Client: How does a binder grip a helical surface where an exposed methionine lies among charged and polar side chains? It has to cover something greasy while satisfying neighbours that are comfortable in water. My target is a DUF493 domain-containing protein from a Bacteroidota bacterium, and my binder is a nanobody.

Target: MTKNNGSNGKSNLFKKQGPSQPVDMQGQNLKFPVTFNLKAVMTGTRFDDDNKQDIVSVFMKLDIAYTYLDKKISKNGTYTSFTYKVTLGSKNQMYKMYEELRTIENLKFAL

Starting nanobody: EVQLVESGGGVVQPGGSLRLSCVASRIGYTLDVIAWYRQTPGNQRDWLATINKRGRTVYADSVKGRFTVSRDNAKNTVYLQMNSLRPEDTALYYCRDTWKKYWGQGTLVTVSS

Computed backbone of the complex, before any changes:
């Protein structure tokens, strides 16, 4: 029982990495560079290109590598989420990315 | 405080071309991520294109293939080259430094016979 355990439960791939959950900044578990799917959930009636431009401007400002993956609209049309695959090279870049995303007026949250 | 100054607008016939310029009002301020927008009366501003410090660009689908954003870092200037202009391109055009969140006064482009 002891042979496998400690390490299998401690990799960054365990609980938090399975489904597309937000990155948890536990410090010792996160190694850079990191690649994950970022979901930005937007509100309001702005056109998709405007919403995407605001998100992409953060990536372009911070020189973050990204690929657009997907758009989903909530059942009632209240929210639109945009999913981007992003690669972050450092903890500082990650903190700056989320800080800048928070400045987007109609962004509800990013995971 | 930094303001951005747009120039190069004017009257042009359909099918014509114009090149807009975007500069900073303060000497020593280096343009960062610059986005171009346009606005017609009674409508919200439409994003057109964005360029970063390294020259990476992204375009709205509505102008892809007709508009090109570029920069000359030696002149600290960003340009919008607009080709194959149509009457619906008539608008007030703005550049914006996304880092500073300020708008300029805009430059008017009128496309008419």

Consultant: All structures and binding outcomes here are computed, not measured. Numbering runs sequentially along each chain, with no antibody scheme. At the start, binder Val33 in CDR1 and Thr50, Asn52, Arg56 and Val58 in CDR2 surround target Met60. Binder Arg54 pairs with target Asp63, Trp99 in CDR3 rests on target Lys61 and Glu100, and the framework meets target Gln53. Each trial changes the parent, meaning the best design so far.

Client: What does p.Thr50Gln do?

Consultant: It is predicted to diminish binding. Binder Thr50 hydrogen-bonds to target Gln53 and lies against Met60, whereas the variant cannot be placed reliably. Glutamine can also form hydrogen bonds, but may be too long for this spot.

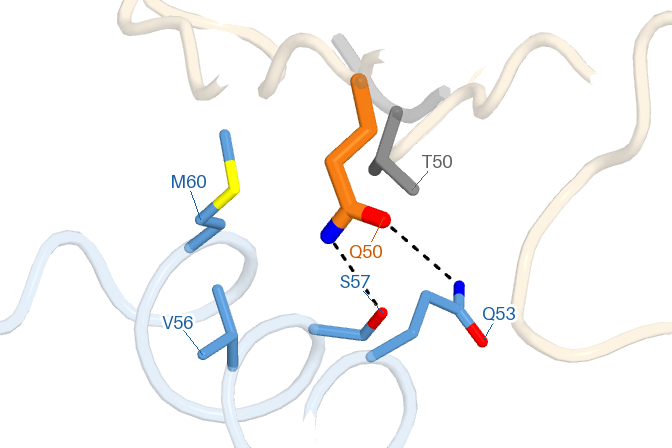
Close-up of p.Thr50Gln, with the old side chain gray, the new one orange, and target Gln53, Val56, Ser57 and Met60 blue. Here and below, any dashes link polar atoms that lie close in one sampled model; the text follows the consensus of the predictions, so the two can differ.

Client: And p.Val33Leu, in CDR1?

Consultant: Predicted binding is essentially unchanged, so the parent stays. Valine touches target Met60 and Lys61, while the longer leucine meets Ser57 instead, apparently an even trade.

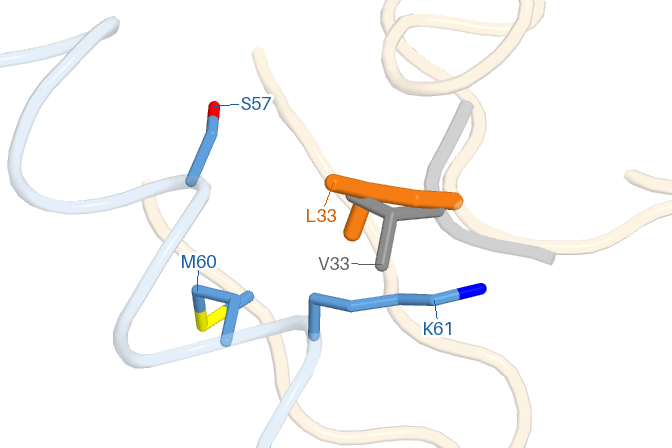
The change p.Val33Leu beside target Ser57, Met60 and Lys61.

Client: What about p.Arg56Ile + p.Thr98Val?

Consultant: The modelled interaction gets weaker. In the parent, binder Arg56 leans on target Met60, and Thr98 in CDR3 grazes target Gln53 and Ser57. Both become nonpolar and branched, but the resulting complex is too uncertain to interpret, and neither change can be blamed alone.

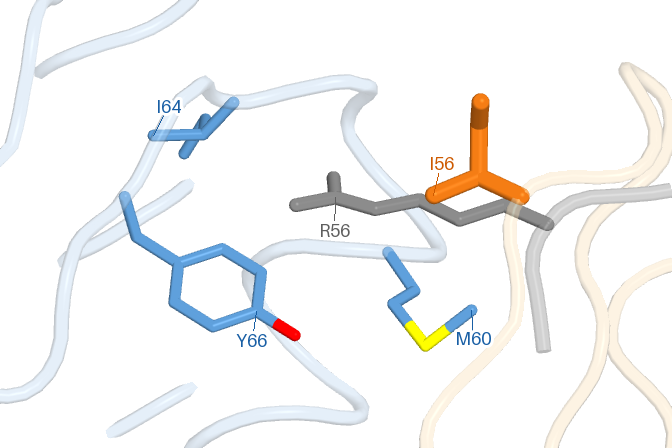
The change p.Arg56Ile with target Met60, Ile64 and Tyr66.

Client: How does p.Val58Ile fare?

Consultant: It is predicted to boost binding and becomes the parent. Binder Ile58 keeps valine's contact with target Met60 and also reaches target Val56. The extra carbon probably extends the hydrophobic cover while preserving the branched shape.

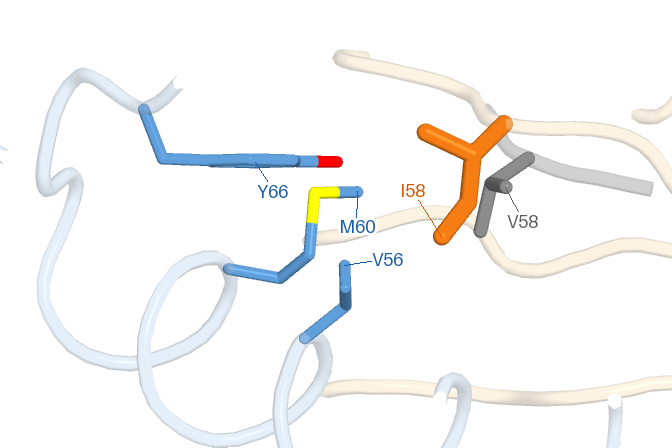
The change p.Val58Ile near target Val56, Met60 and Tyr66.

Client: What happens with p.Asp32Thr + p.Asn52Thr?

Consultant: There is a large predicted loss. Binder Asp32 in CDR1 forms a salt bridge with target Lys61, while binder Asn52 hydrogen-bonds to the target's Met60 backbone and Asp63. The variant has no dependable binding arrangement. Threonine lacks both aspartate's charge and asparagine's amide, and this trial cannot separate the effects.

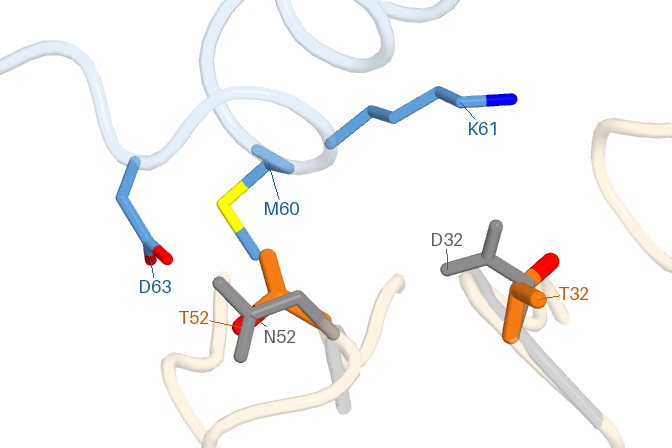
The changes p.Asp32Thr + p.Asn52Thr, laid onto the parent's pose, with target Met60, Lys61 and Asp63.

Client: And p.Trp99Met, in CDR3?

Consultant: This design is predicted to bind more tightly, so Met99 joins Ile58 in the parent. Methionine retains tryptophan's contacts with target Ser57, Val58 and Lys61 but gives up Glu100, and binder Thr98 gains a hydrogen bond to target Ser57. A flexible chain may settle against the helix more easily than a broad, rigid ring.

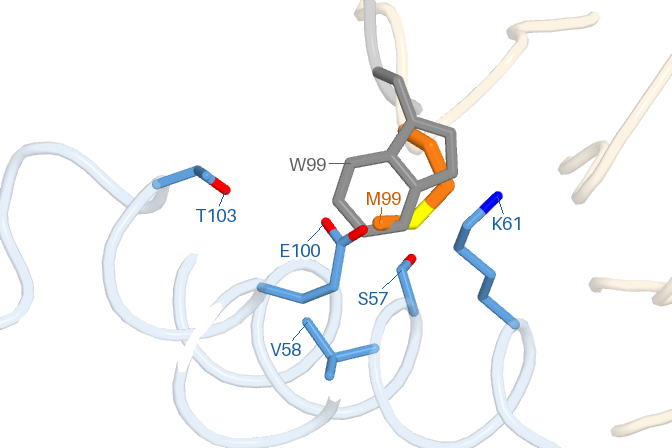
The change p.Trp99Met among target Ser57, Val58, Lys61 and Glu100.

Client: What comes of p.Arg56Ala?

Consultant: The modelled interaction holds about level, and the parent keeps arginine. In this parent, Arg56 touches target Met60 and Tyr66 and hydrogen-bonds to the Ile64 backbone. Alanine only brushes Met60, and binder Arg96 now sits near the similarly charged target Arg46. Arginine's contacts at position 56 therefore seem to bring little net benefit.

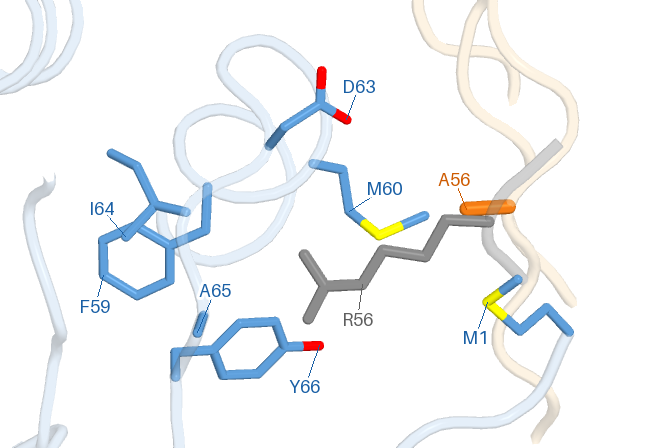
The change p.Arg56Ala alongside target Met60, Asp63, Ile64 and Tyr66.

Client: How about p.Val33Leu + p.Thr98Ile?

Consultant: The pair is predicted to diminish binding sharply. The nanobody shifts: its residue 33 moves from target Met60 and Lys61 to Gln53, and its residue 98 swaps the hydrogen bond to target Ser57 for contact with Met60. Binder Gln44 and Trp47 stop resting on target Phe47 and Gln53, and binder Asn52 loses its bond to Asp63. Leucine alone is neutral in an earlier parent, which casts suspicion on isoleucine or the combination.

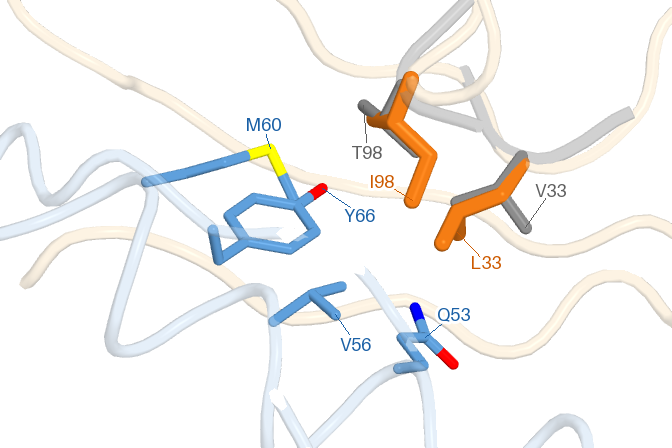
The changes p.Val33Leu + p.Thr98Ile, with the old binder laid onto the new pose, by target Gln53, Val56, Met60 and Tyr66.

Client: What does p.Asp32Pro give?

Consultant: A large predicted loss. The salt bridge to target Lys61 disappears and proline finds no lasting contact, although binder Thr98 gains packing against target Ser57. Proline also restricts the backbone, so it may distort CDR1 as well as removing the charge.

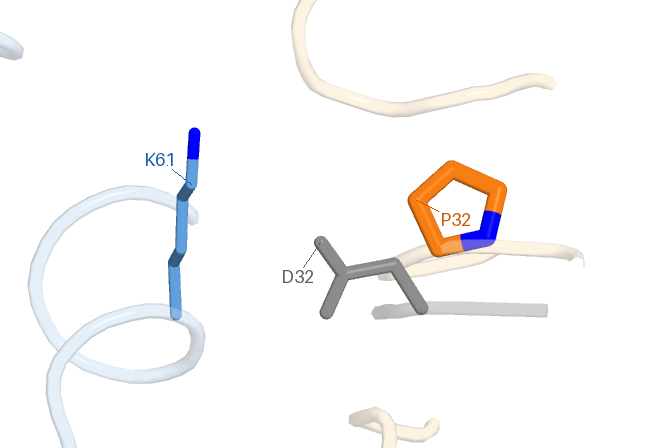
The change p.Asp32Pro opposite target Lys61.

Client: And p.Asn52Ile?

Consultant: The modelled interaction gets much weaker. Binder Asn52 lies against target Met60 while bonding to its backbone and to Asp63, and isoleucine's side chain cannot make such bonds. That is a plausible cause, though the variant has no trustworthy placement to confirm it.

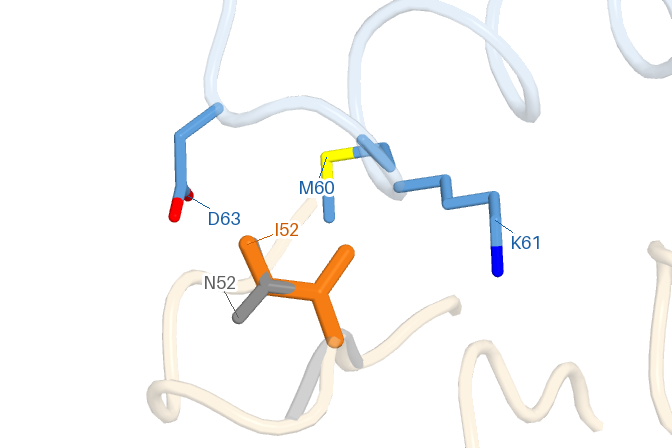
The change p.Asn52Ile, laid onto the parent's pose, with target Met60, Lys61 and Asp63.

Client: What about p.Arg56Lys + p.Thr98Ser?

Consultant: Together they bring a predicted gain, and both enter the parent. Binder Lys56 stays on target Met60 but drops arginine's contacts with Tyr66 and Ile64. Binder Ser98 only skims target Asp54 and Ser57, without threonine's hydrogen bond. These contacts do not explain the gain, and neither change can take the credit alone.

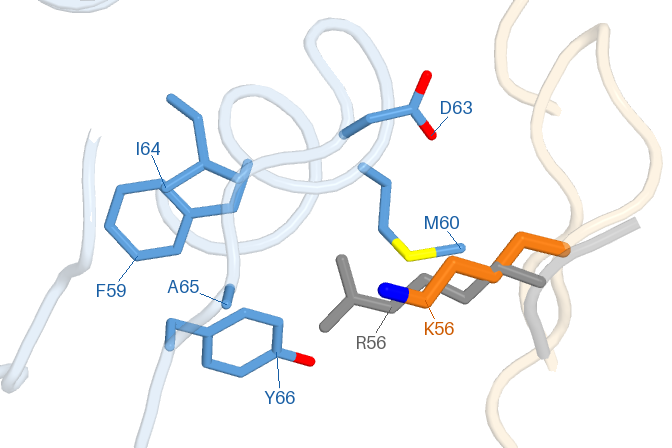
The change p.Arg56Lys beside target Met60, Asp63, Ile64 and Tyr66.

Client: How does p.Ile51Phe turn out?

Consultant: It is predicted to bind more weakly. Either residue at this CDR2 position makes only glancing contact with target Met60, so the interface offers no explanation. The bulky ring might disturb the nanobody's own packing.

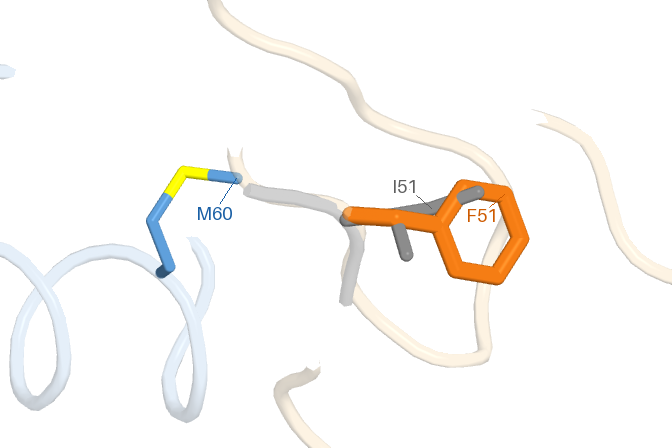
The change p.Ile51Phe near target Met60.

Client: And p.Met99Trp, which restores the starting residue?

Consultant: It is predicted to diminish binding greatly. Tryptophan regains target Glu100 but leaves target Val58, and binder Asn52 loses its bond to Asp63. New hydrogen bonds from binder Thr50 to target Gln53, and from binder Arg54 to the Met60 backbone, apparently do not compensate. Methionine is favored in both directions.

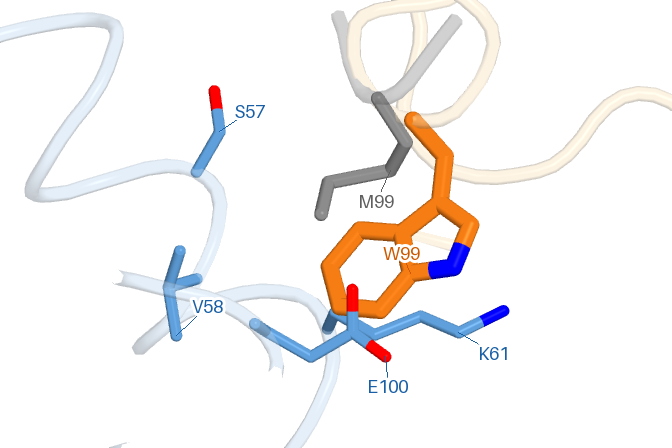
The change p.Met99Trp with target Ser57, Val58, Lys61 and Glu100.

Client: What does p.Thr57Ile do?

Consultant: It leaves predicted binding much the same and is not kept. Both side chains at this CDR2 position scarcely reach target Met60, so added hydrophobicity probably has little to act on.

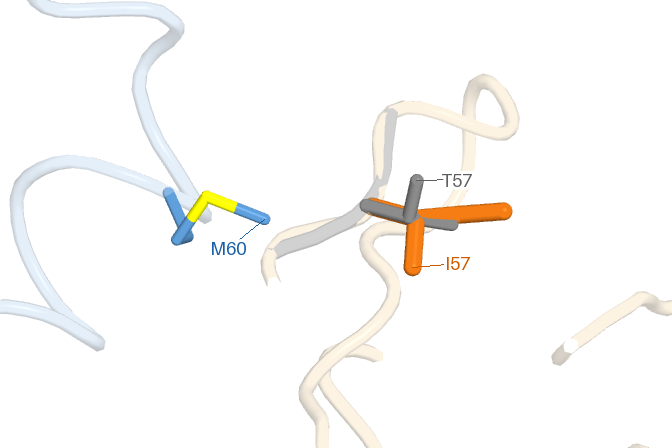
The change p.Thr57Ile beside target Met60.

Client: And p.Lys56Gln?

Consultant: The modelled interaction gets far weaker. Lysine rests on target Met60, whereas glutamine merely grazes Met60 and Asp63. Binder Val33 also loses Met60 and Asn52 loses its bond to Asp63, though Thr50 gains one to target Gln53. Lost charge alone is a doubtful explanation, since alanine is tolerated in an earlier parent. Disturbance of the neighbouring contacts may matter more.

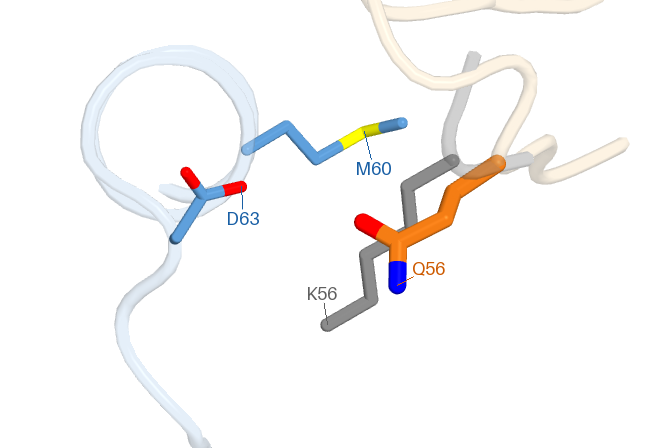
The change p.Lys56Gln near target Met60 and Asp63.

Client: What happens with p.Thr50Lys?

Consultant: It gives a predicted loss. Lysine keeps the contact with target Met60 and adds hydrogen bonds to Ser57 and to Gln53, including its backbone, while binder Trp47 loses its own bond to Gln53. As with glutamine here, fitting a long polar chain into the interface may cost more than it returns.

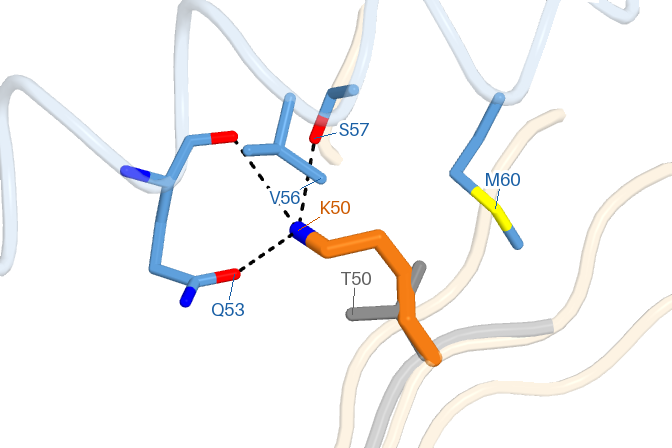
The change p.Thr50Lys among target Gln53, Val56, Ser57 and Met60.

Client: How about p.Thr57Val?

Consultant: There is no clear predicted difference, and the parent stays. Threonine's faint touch on target Met60 fades with valine, while binder Met99 picks up target Glu100. Like isoleucine, valine suggests that this position contributes little.

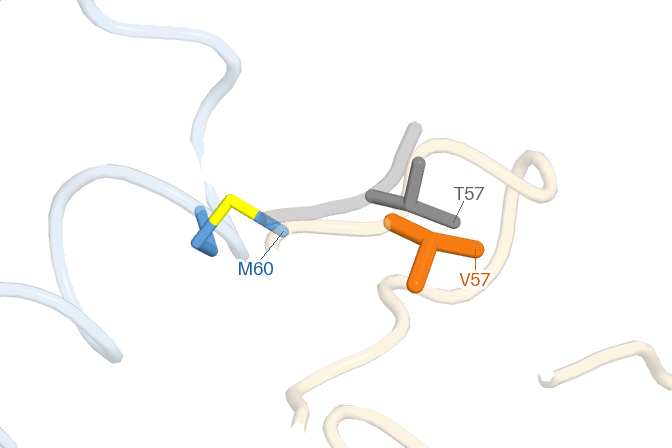
The change p.Thr57Val with target Met60.

Client: And p.Asp32Thr by itself?

Consultant: It is predicted to bind more weakly. The salt bridge to target Lys61 goes, and threonine makes no stable contact in its place. Since this happens without proline's backbone restriction, the negative charge itself probably matters.

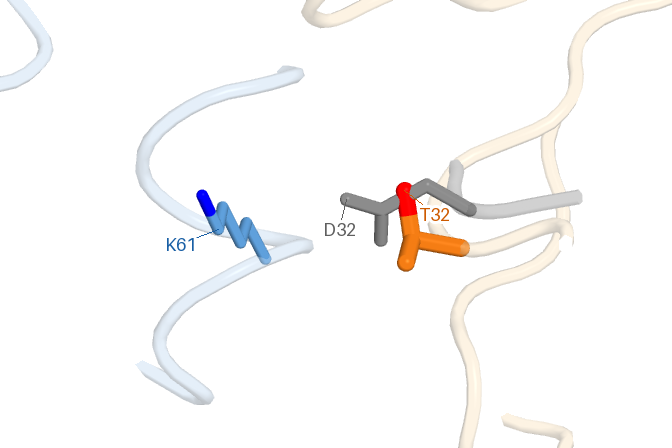
The change p.Asp32Thr opposite target Lys61.

Client: Which design is best overall?

Consultant: The one carrying p.Arg56Lys + p.Val58Ile + p.Thr98Ser + p.Trp99Met. It is predicted to bind far more tightly than the start, with a confidently modelled interface.

Final nanobody: EVQLVESGGGVVQPGGSLRLSCVASRIGYTLDVIAWYRQTPGNQRDWLATINKRGKTIYADSVKGRFTVSRDNAKNTVYLQMNSLRPEDTALYYCRDSMKKYWGQGTLVTVSS

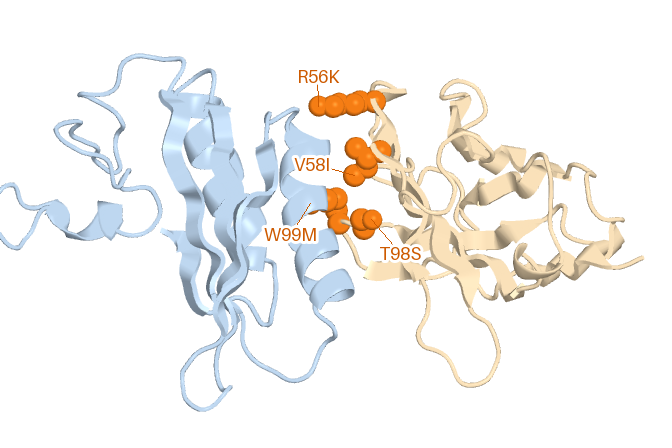
The whole final complex, with the target pale blue, the binder pale orange, and side chains that differ from the start as orange spheres.

Client: So what does this target want from a binder?

Consultant: The predictions favor close cover of target Met60 by binder Val33, Thr50, Asn52, Lys56 and Ile58, with a compact residue at 50 and a branched hydrophobic one at 58. At binder position 99, they prefer flexible methionine lying along target Ser57, Val58 and Lys61. Lys56 and Ser98 are favored as a pair.

Around that core they favor matched polar partners: binder Asp32 for target Lys61, and the Asn52 amide for the target's Met60 backbone and Asp63. The final model also pairs binder Arg54, Arg45 and Arg96 with target Asp63, Asp50 and Asp54 respectively, and sets framework Gln44 and Trp47 against target Phe47 and Gln53, although no trial changes those residues.

Binder position 57 looks tolerant. The predictions argue against removing the acid at 32 or the amide at 52, long polar chains at 50, aromatic bulk at 51 or 99, and glutamine at 56. Branched hydrophobic residues at 98 also look unfavorable, though they appear only alongside other changes.